# Minibinder mutations at the interface with an Archangium YjfA family protein

## Sequences and site

Target, a YjfA family protein from Archangium (possibly one domain of it): MKKLLMPITMLTLAACGGAPTEGTDDTTGAVEQGAGGCNGSCVNKSPITTGCDNDAVSVYNQKAPIYGAAGSAAGSGAYLGYVELRWSASCQANWARVVVTNSAMRGKSVEVVLQEYNYGGRVLEWFTVPSNAPIPYYIWTGMWDGQVDMRGCGWIEWANQANCTNWG

Starting design, a 72-residue minibinder: MDLDNAIVLARFTSRDAESGKSFIVDFIREKGAPPDSVYVLITDPEGVPEADKKRPVNFLVMLLRQGQLFPR

A model of the two together, with the target as the first chain:
């Protein structure tokens, strides 16, 4: 098991542009599952393969916007997409989702994290938007217990900053 | 820093959606250290390439600098 210790003050924000694209199938290749629900705990399971997304809603109907910086392929101030906190009543679970709405973001990286109130974090996903991706393009985290306050935070390469939903 | 005397401030399971491989990112502070003395500890049992760990770690550091990593 490898461990790496790094002081925060020495970390650089490296450009994630040009991250490898592998054409993985998390948004398009999920095998259809039976009726929504987890076999046991939903924690860290896919909301797609479990069927939990079938009844999901966005908490507070909130879409937290993500805007481009000067280095963005879409240009400074361009709307790139948004982050949502998802909730499934059938699964009693939350997850975070980023929706990319700007086609200039094809080939760019996306990060999304599900945070728990008073804990700091739970699950982080990252992915490169395929060069031929349909827009809107979706990326999501695994699920966590919907009985605790959670939020989603997201970033799309080269957004001016990450943005987060309200807690819910 | 003394890892035996460290407090985990936040823990993330970071998963590369493309490969399905995961690693753990801990934000830690040594007991008694100043509040801004924070380190990243990466635990990587699956051997994720270093380039692939840099992106998610940089995102989490961005949240920290925005005051959004520790949501309290």
């Amino acid at each position: 098991m490898k461990k790496l210790l790094m002081p925060i003050t020495m970390l650089t924000l490296a450009a994630c542009g040009g991250a490898p694209t592998e054409g993985t199938d998390d948004t398009t290749g999920a095998v259809e599952q039976g009726a929504g629900g987890c076999n046991g705990s939903c924690v860290n399971k896919s909301p797609i393969t479990t069927g939990c997304d079938n009844d999901a809603v966005s908490v507070y109907n909130q879409k937290a916007p993500i805007y481009g910086a000067a280095g963005s392929a879409a240009g400074s101030g361009a709307y790139l997409g948004y982050v949502e906190l998802r909730w499934s009543a059938s699964c009693q679970a939350n997850w975070a989702r980023v929706v990319v709405t700007n086609s200039a973001m094809r080939g760019k990286s996306v990060e999304v994290v599900l945070q728990e109130y008073n804990y700091g974090g739970r699950v982080l996903e990252w992915f490169t938007v395929p060069s031929n991706a349909p827009i809107p393009y979706y990326i999501w985290t695994g699920m966590w217990d919907g009985q605790v306050d959670m939020r989603g935070c997201g970033w799309i390469e080269w957004a001016n900053q990450a943005n987060c939903t309200n807690w819910g | 820093m003394d890892l035996d005397n460290a407090i985990v401030l936040a823990r993330f399971t970071s998963r590369d959606a493309e490969s399905g491989k995961s690693f753990i990112v801990d934000f830690i502070r040594e007991k008694g250290a100043p509040p801004d003395s924070v380190y990243v500890l990466i635990t990587d049992p699956e051997g994720v390439p270093e380039a692939d760990k840099k992106r998610p770690v940089n995102f989490l550091v961005m949240l920290l600098r925005q005051g959004q990593l520790f949501p309290r």

The site centres on a sheet formed by target strands that include S109–Q115, R122–F127 and R151–W155. The binder's first strand pairs with the edge of this sheet at target R122, L124 and W126. Its helix lies across the face, with binder F59 surrounded by target residues including V113, L124, C153 and W155, and ends near the target's Q161–C164 loop. The starting design also makes contacts along the target's N-terminal segment.

Every structure and outcome described here is computed, and no binding has been measured. Each design is compared with the template, the best design up to that point, and mutations always refer to the binder.

## The binder's strands, helix and loops

Carrying Y39F and K54F, the predicted complex appears much less stable than the template. Binder Y39, on the third strand, rests against target L5, M6 and P7, while K54, in the helix, has no consistent partner on the target. The pair removes a hydroxyl group and replaces a charged side chain with a hydrophobic ring. The variant cannot be placed reliably on the target, and neither mutation can be singled out as the cause.

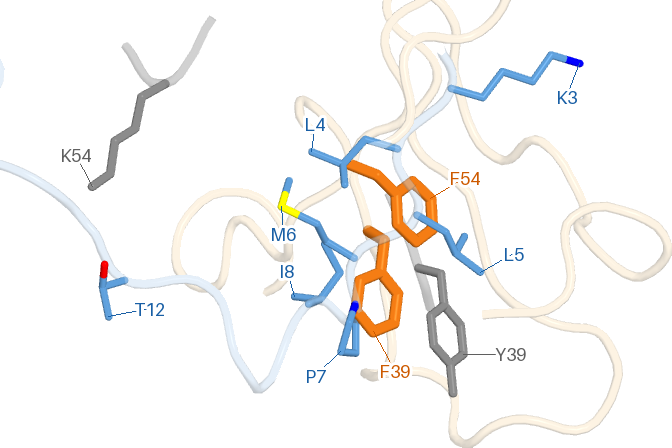
Y39F and K54F, overlaid on the template's pose near target K3–I8 and T12, with old side chains in gray, new ones in orange and target residues in blue. In every panel, a dashed line is a polar contact in that particular model; the description keeps to bonds found in a majority of the models.

With R55E, predicted binding goes down sharply. Binder R55, in the helix, touches target C16 and A19 and hydrogen bonds to T128. Glutamate is shorter and reverses the charge near target E111, so lost reach and repulsion are both plausible causes, although the variant's pose is too uncertain to confirm either.

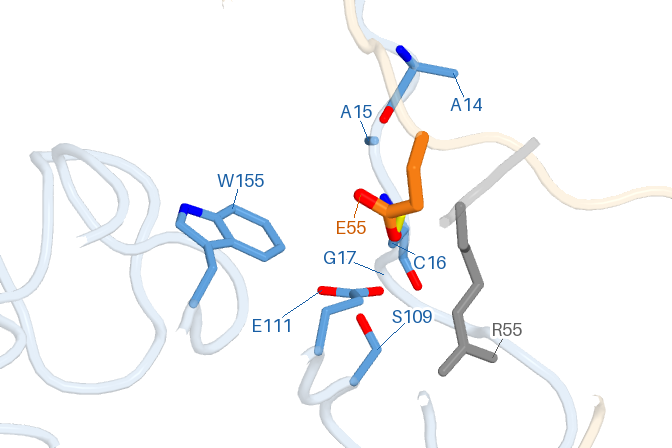
R55E, overlaid on the template's pose near target A14–G17, S109, E111 and W155.

The R72Y variant is predicted to bind less strongly than the template. R72 is the binder's last residue and has no lasting contact with the target. No dependable pose emerges for the tyrosine variant, and the contacts do not explain the loss.

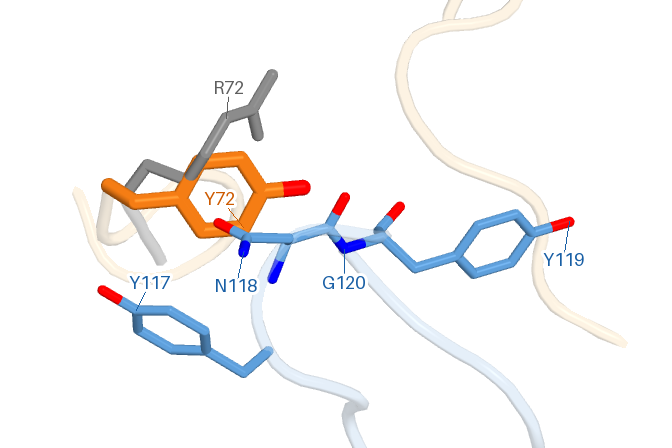
R72Y, overlaid on the template's pose beside target Y117–G120.

Carrying F12M, the modelled complex appears less stable than the template. Binder F12, on the first strand, lies against target V113, G120 and G121. Methionine is also hydrophobic, but a flexible chain may cover this surface less well than a flat ring. The variant's placement is uncertain, so this remains an inference.

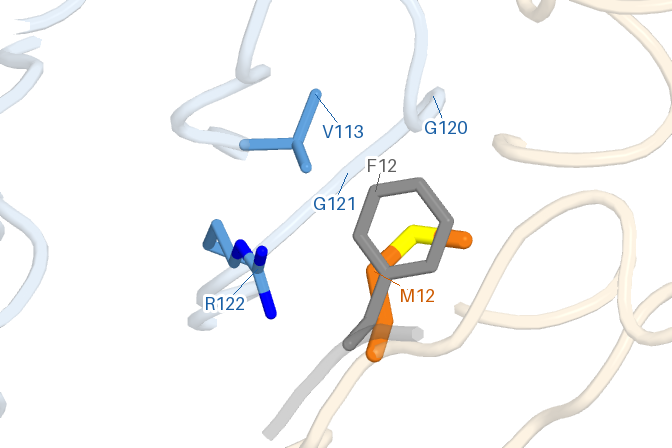
F12M beside target V113 and G120–R122.

For L60E, computed binding drops steeply. Binder L60, in the helix, makes a hydrophobic contact with target L124. A carboxylate there would probably give up water without finding a polar partner, which may be why the variant has no well-defined position on the target.

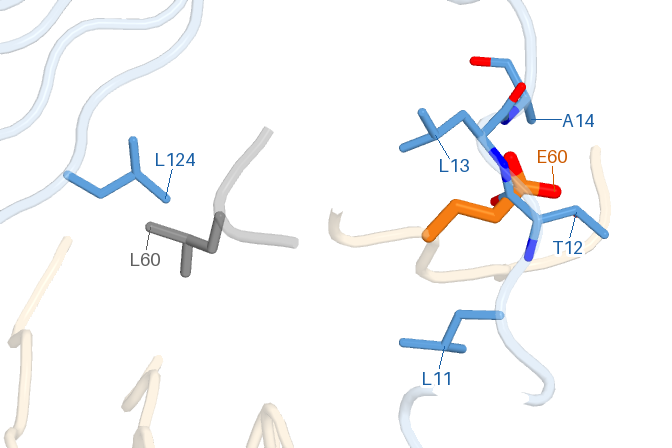
L60E, overlaid on the template's pose near target L11–A14 and L124.

The variant with S19R and N58S is expected to bind far less strongly than the template. Binder S19, in the loop after the first strand, has no regular target contact, while N58, in the helix, touches target L13. One mutation adds bulk and charge, and the other shortens a contacting side chain. The resulting pose is unreliable, and their effects cannot be separated.

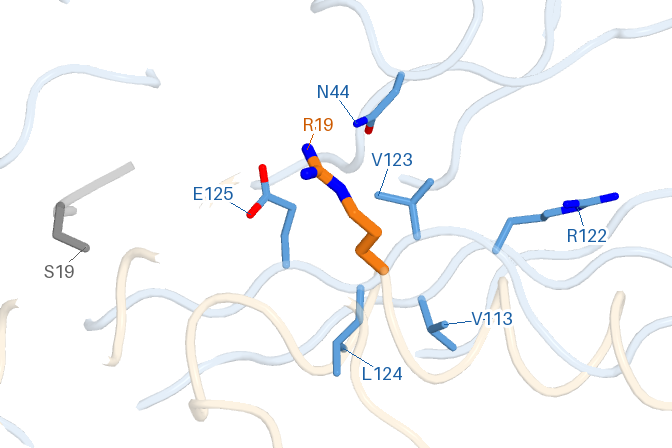
S19R, overlaid on the template's pose, with target N44, V113 and R122–E125.

Carrying S19A alone, the predicted complex appears less stable than the template and again lacks a trustworthy pose. There is no target contact here to lose. Serine may help shape the binder's own loop, but the interface offers no direct explanation.

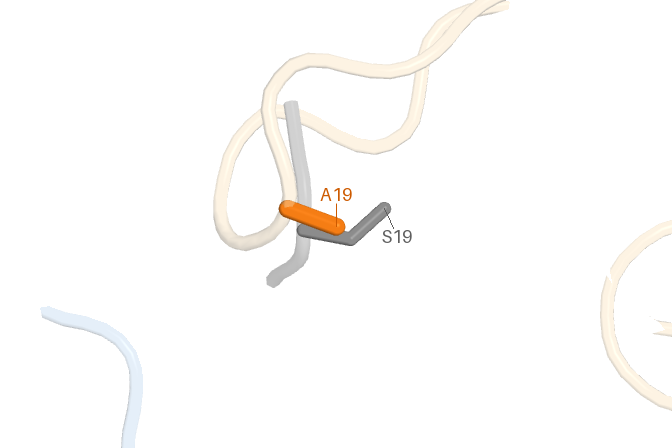
S19A, overlaid on the template's pose, with no target residue close enough to draw.

With F12K, predicted binding falls markedly, and the variant finds no clear placement. Lysine removes the ring that covers target V113, G120 and G121 and brings a charge to this largely nonpolar patch. The larger loss than with methionine suggests that both hydrophobicity and shape matter at binder position 12.

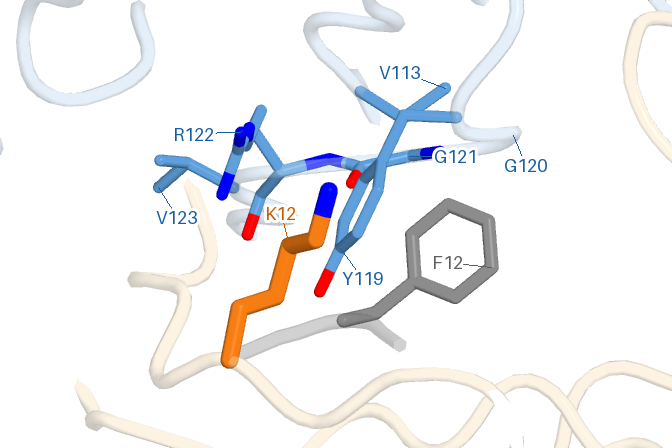
F12K, overlaid on the template's pose near target V113 and Y119–V123.

## The middle of the helix and the loop beside target F127

The V61K variant is predicted to bind far more strongly than the template. Binder V61 touches target I8 and L11, whereas K61 has no persistent target contact. The pose shifts: binder M1 and L3 leave target L5, binder F27 leaves target I8, and binder R15 gains a hydrogen bond to the backbone of target G17.

The gain thus comes with less contact to the target's hydrophobic N-terminal segment. One reading is that lysine makes this side of the helix unattractive to that segment and favors a better-defined arrangement on the sheet. The V61K design becomes the template.

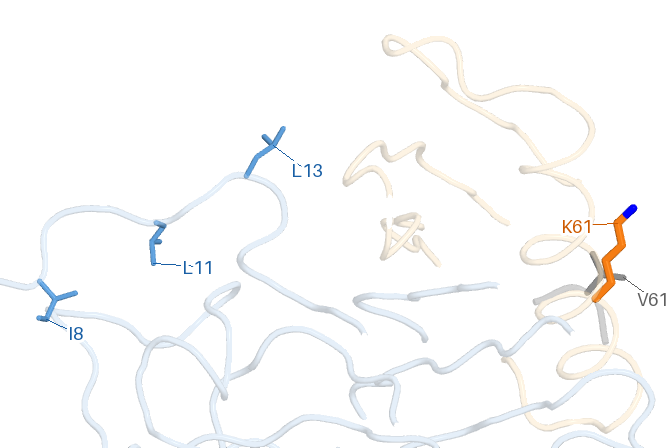
V61K with target I8, L11 and L13.

Carrying R55K, the modelled complex appears much less stable than the template. In this template, binder R55 touches target S109 and hydrogen bonds to T128, and lysine keeps only the S109 contact. Target W126 also gains binder D52 as a neighbor and loses F23. Since both lysine and glutamate fare poorly, positive charge alone seems insufficient, and arginine's reach and broad hydrogen-bonding group probably matter.

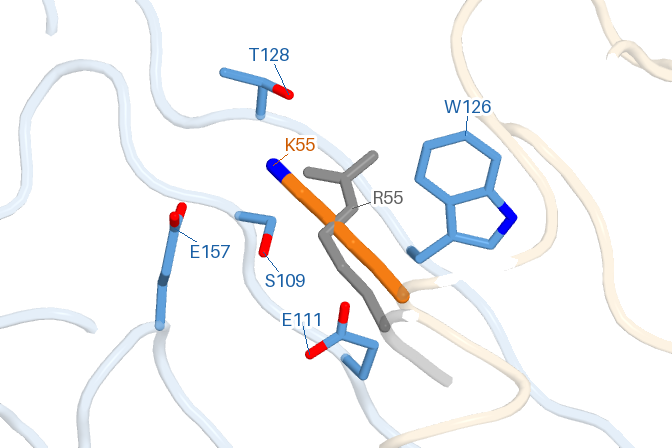
R55K among target S109, E111, W126, T128 and E157.

With E18D, predicted binding stays about where it was. Both acidic residues, in the binder loop after the first strand, lie against target F127, so the contact seems to tolerate a shorter side chain. A new backbone hydrogen bond between binder R11 and target R122 brings no clear benefit. The template keeps E18.

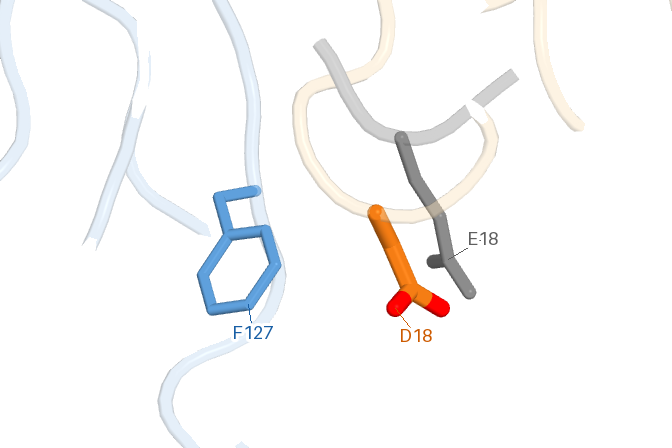
E18D beside target F127.

## The end of the helix and the first strand

The variant with S14A and Q68K is expected to bind more strongly than the template. On the first strand, binder S14 touches target L124, while A14 only grazes L124 and W126. Just past the helix, binder K68 preserves the backbone hydrogen bonds that Q68 makes to target Q115 and R151, as well as the contact with C164. It adds a hydrogen bond to the backbone of target A162, and binder Q66 gains one to target Q161.

Alanine may suit its nonpolar neighbors, and lysine may help secure the target loop, but neither is tested alone. Both mutations enter the template.

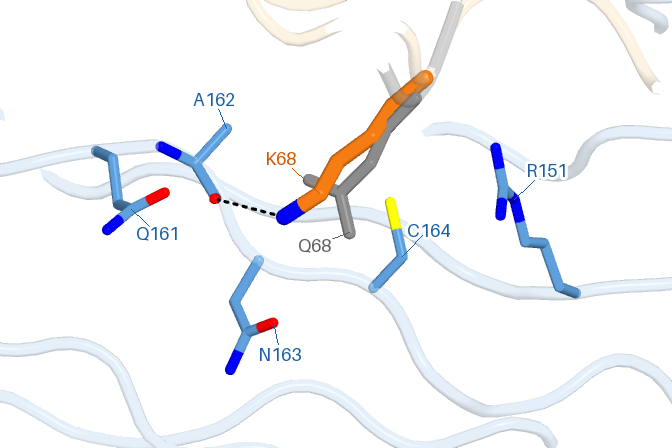
Q68K with target R151 and Q161–C164.

Carrying L63I, the predicted complex appears far less stable than the template. Binder L63 sits against target C153, and isoleucine reaches both C153 and V113. However, the pose shifts, binder Q66 loses its hydrogen bond to target Q161, and binder K68 loses its links to target A162 and C164. Isoleucine branches closer to the backbone, which may alter how the helix seats and pull its end away from the loop.

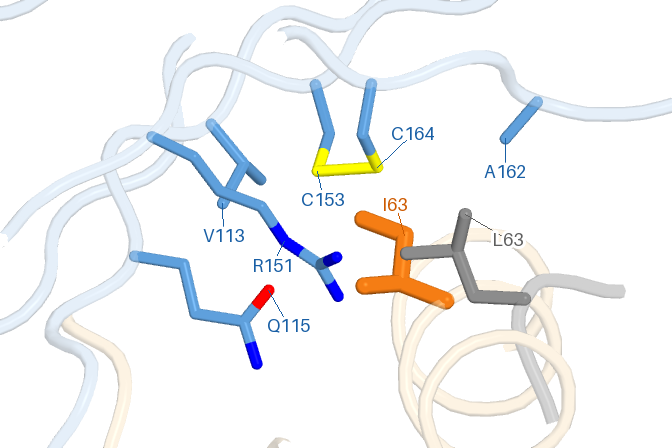
L63I among target V113, Q115, R151, C153, A162 and C164.

For F12S with Q66K, computed binding goes down substantially. Binder F12 covers target V113 and G121, but serine reaches only G121. Binder Q66 lies against target Q161 and A162 and hydrogen bonds to both, whereas lysine merely brushes Q161.

In the shifted pose, binder A10 leaves target G120, and binder R15, F59 and P71 pick up target A15, V112 and N118, respectively. The loss fits the earlier results at position 12, although either mutation could contribute.

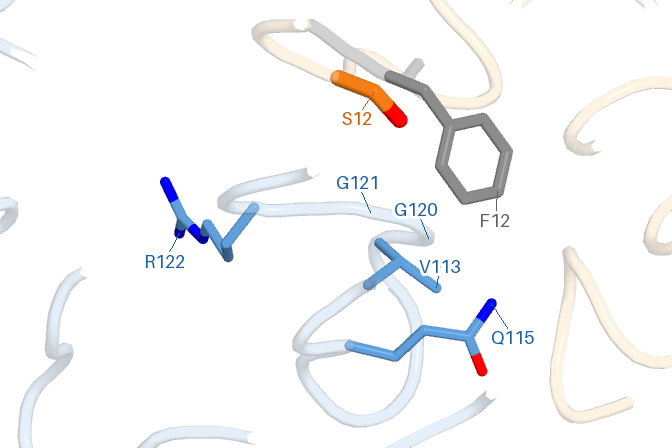
F12S near target V113, Q115 and G120–R122.

The Q66W variant is predicted to bind much less strongly than the template, and it adopts a different pose. Glutamine's hydrogen bonds to target Q161 and A162 disappear. The tryptophan instead hydrogen bonds to target E111 and lies among V113, L124, C153, G154, W155 and A162, the patch that binder F59 occupies in the template. The large ring appears to compete for this patch, so its extensive contacts probably come at the expense of the existing fit.

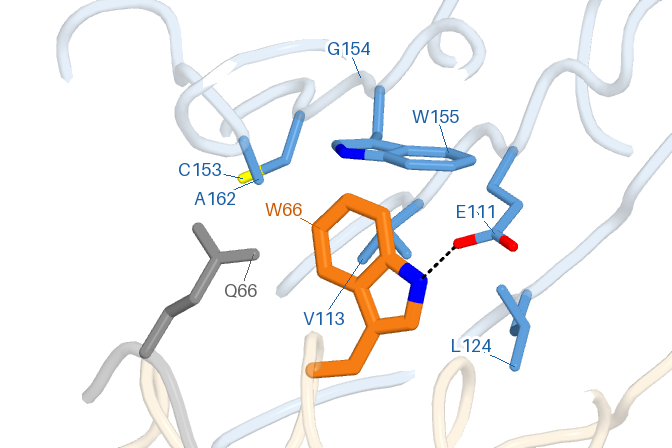
Q66W, with the old binder overlaid on the new pose, among target E111, V113, L124, C153–W155 and A162.

## Around target L124 and W126

Carrying A14G, the modelled complex appears less stable than the template. Both residues make only marginal contact with target L124 and W126, but the effects spread along the strand. Binder R15 and A17 lose their backbone hydrogen bonds to target W126, and binder E18 leaves target F127. Binder R55 gains a salt bridge to target E111 and a hydrogen bond to the F127 backbone, evidently without making up the loss. Glycine's flexibility probably loosens the strand pairing.

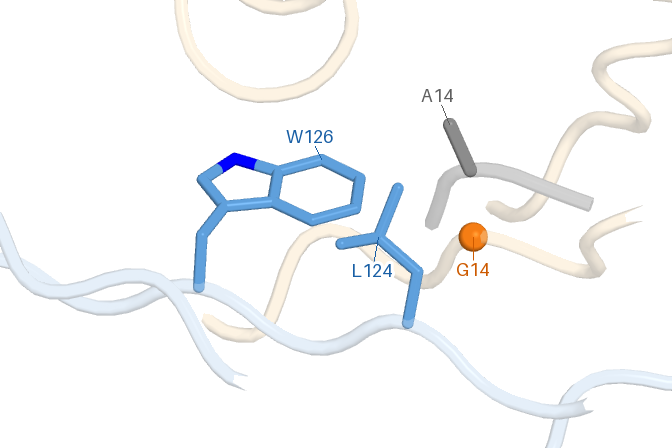
A14G beside target L124 and W126.

With P56T, predicted binding goes up. Binder P56, early in the helix, rests against target L124 and W126. Threonine keeps the L124 contact and adds a hydrogen bond to target E111, while binder V48 and D52 now meet W126 and binder A17 meets target E125.

Hydrogen bonds from binder R55 to target T128, Q66 to target Q161 and K68 to target A162 are lost, so these particular bonds appear dispensable. Threonine likely fits because it offers a methyl group to a nonpolar neighbor and a hydroxyl to an acidic one. P56T joins the template.

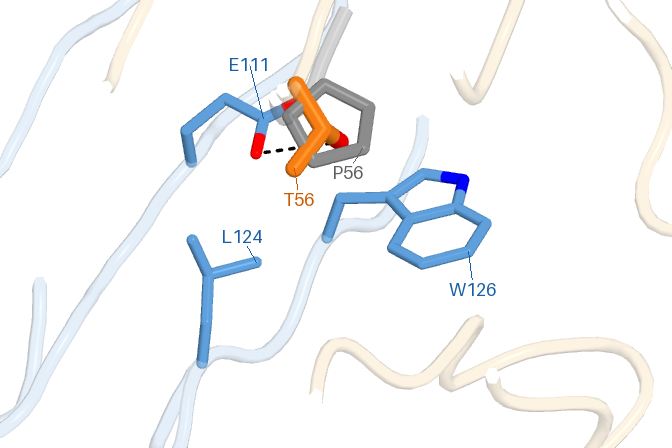
P56T with target E111, L124 and W126.

The A14R variant is expected to bind far less strongly than the template. Alanine now sits against target L124 and W126, and arginine touches the same residues. Binder R55 gains contact with W126, but binder R15 loses its backbone hydrogen bond to target L124 and its contact and salt bridge with E125. The long, charged side chain probably crowds the paired strands. Together with the glycine result, this points to a need for a small side chain that still restrains the backbone.

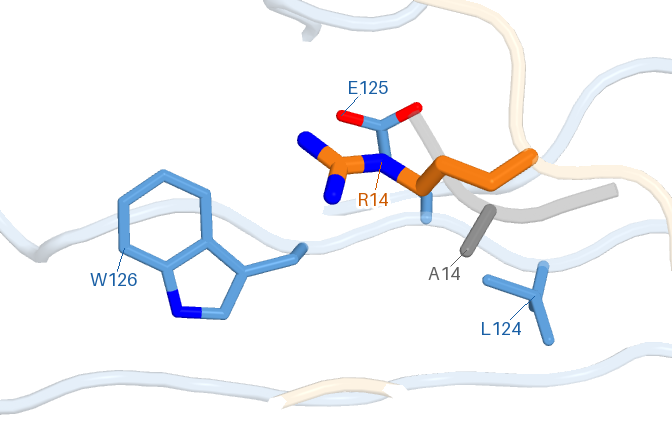
A14R beside target L124, E125 and W126.

Carrying D16S, the predicted complex appears about as stable as the template. Aspartate and serine both touch target W126 from the end of the binder's first strand, and the backbone of binder A17 gains a hydrogen bond to target E125. The negative charge seems unnecessary here, but removing it offers no clear advantage, and the template keeps D16.

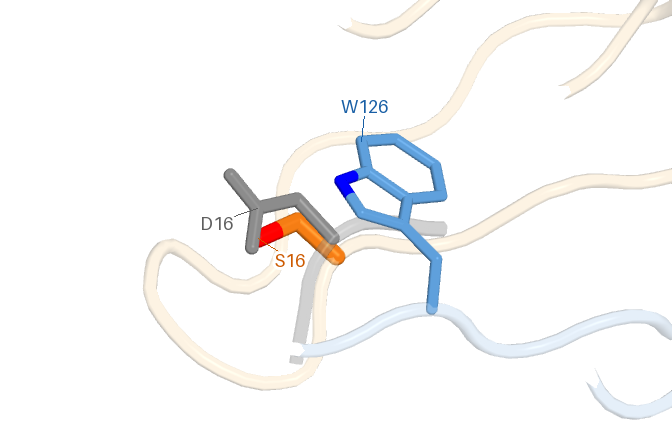
D16S beside target W126.

## The complete interface

The best design carries S14A, P56T, V61K and Q68K. It is predicted to bind far better than the starting design, and its interface is modelled with confidence.

Final sequence: MDLDNAIVLARFTARDAESGKSFIVDFIREKGAPPDSVYVLITDPEGVPEADKKRTVNFLKMLLRQGKLFPR

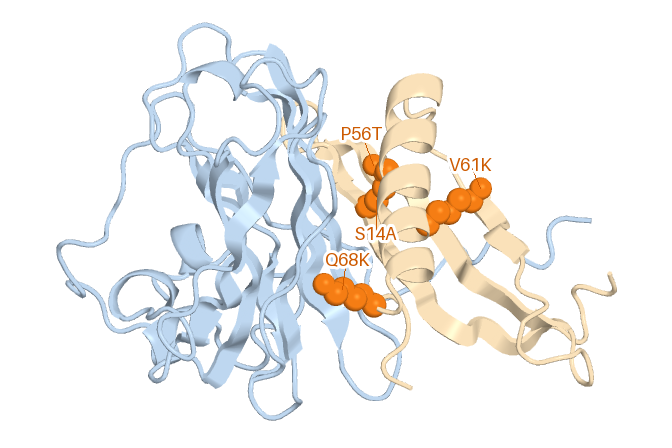
The final complex, with the target in pale blue, the binder in pale orange and side chains that differ from the start as orange spheres.

The predictions favor a binder that pairs a strand with the edge of the target's sheet and seats a helix on its face. Binder T13, R15 and A17 supply backbone hydrogen bonds to target R122, L124 and W126, and R15 adds a salt bridge to E125. Position 12 does best with phenylalanine against target V113, and position 14 with a small residue such as alanine, avoiding both glycine and arginine. Positions 16 and 18 tolerate the modest polar changes tried.

On the helix, binder F59, never mutated here, fills the central patch, supported by L60 against target L124, M62 against W155 and L63 against C153. The models favor arginine at 55 and threonine at 56, which make a salt bridge and a hydrogen bond with target E111. Beyond these, glutamine at 66 meets the target's Q161–A162 loop, and the backbone of binder K68 and L69 bonds to target Q115.

The predictions argue against charge at 12 or 60, isoleucine at 63 and a large aromatic at 66. At 61 they favor lysine over valine, even at the cost of hydrophobic contacts with the target's N-terminal segment. Across these designs, added contacts are a poor guide to predicted binding when they disturb the strand pairing or the seating of the helix.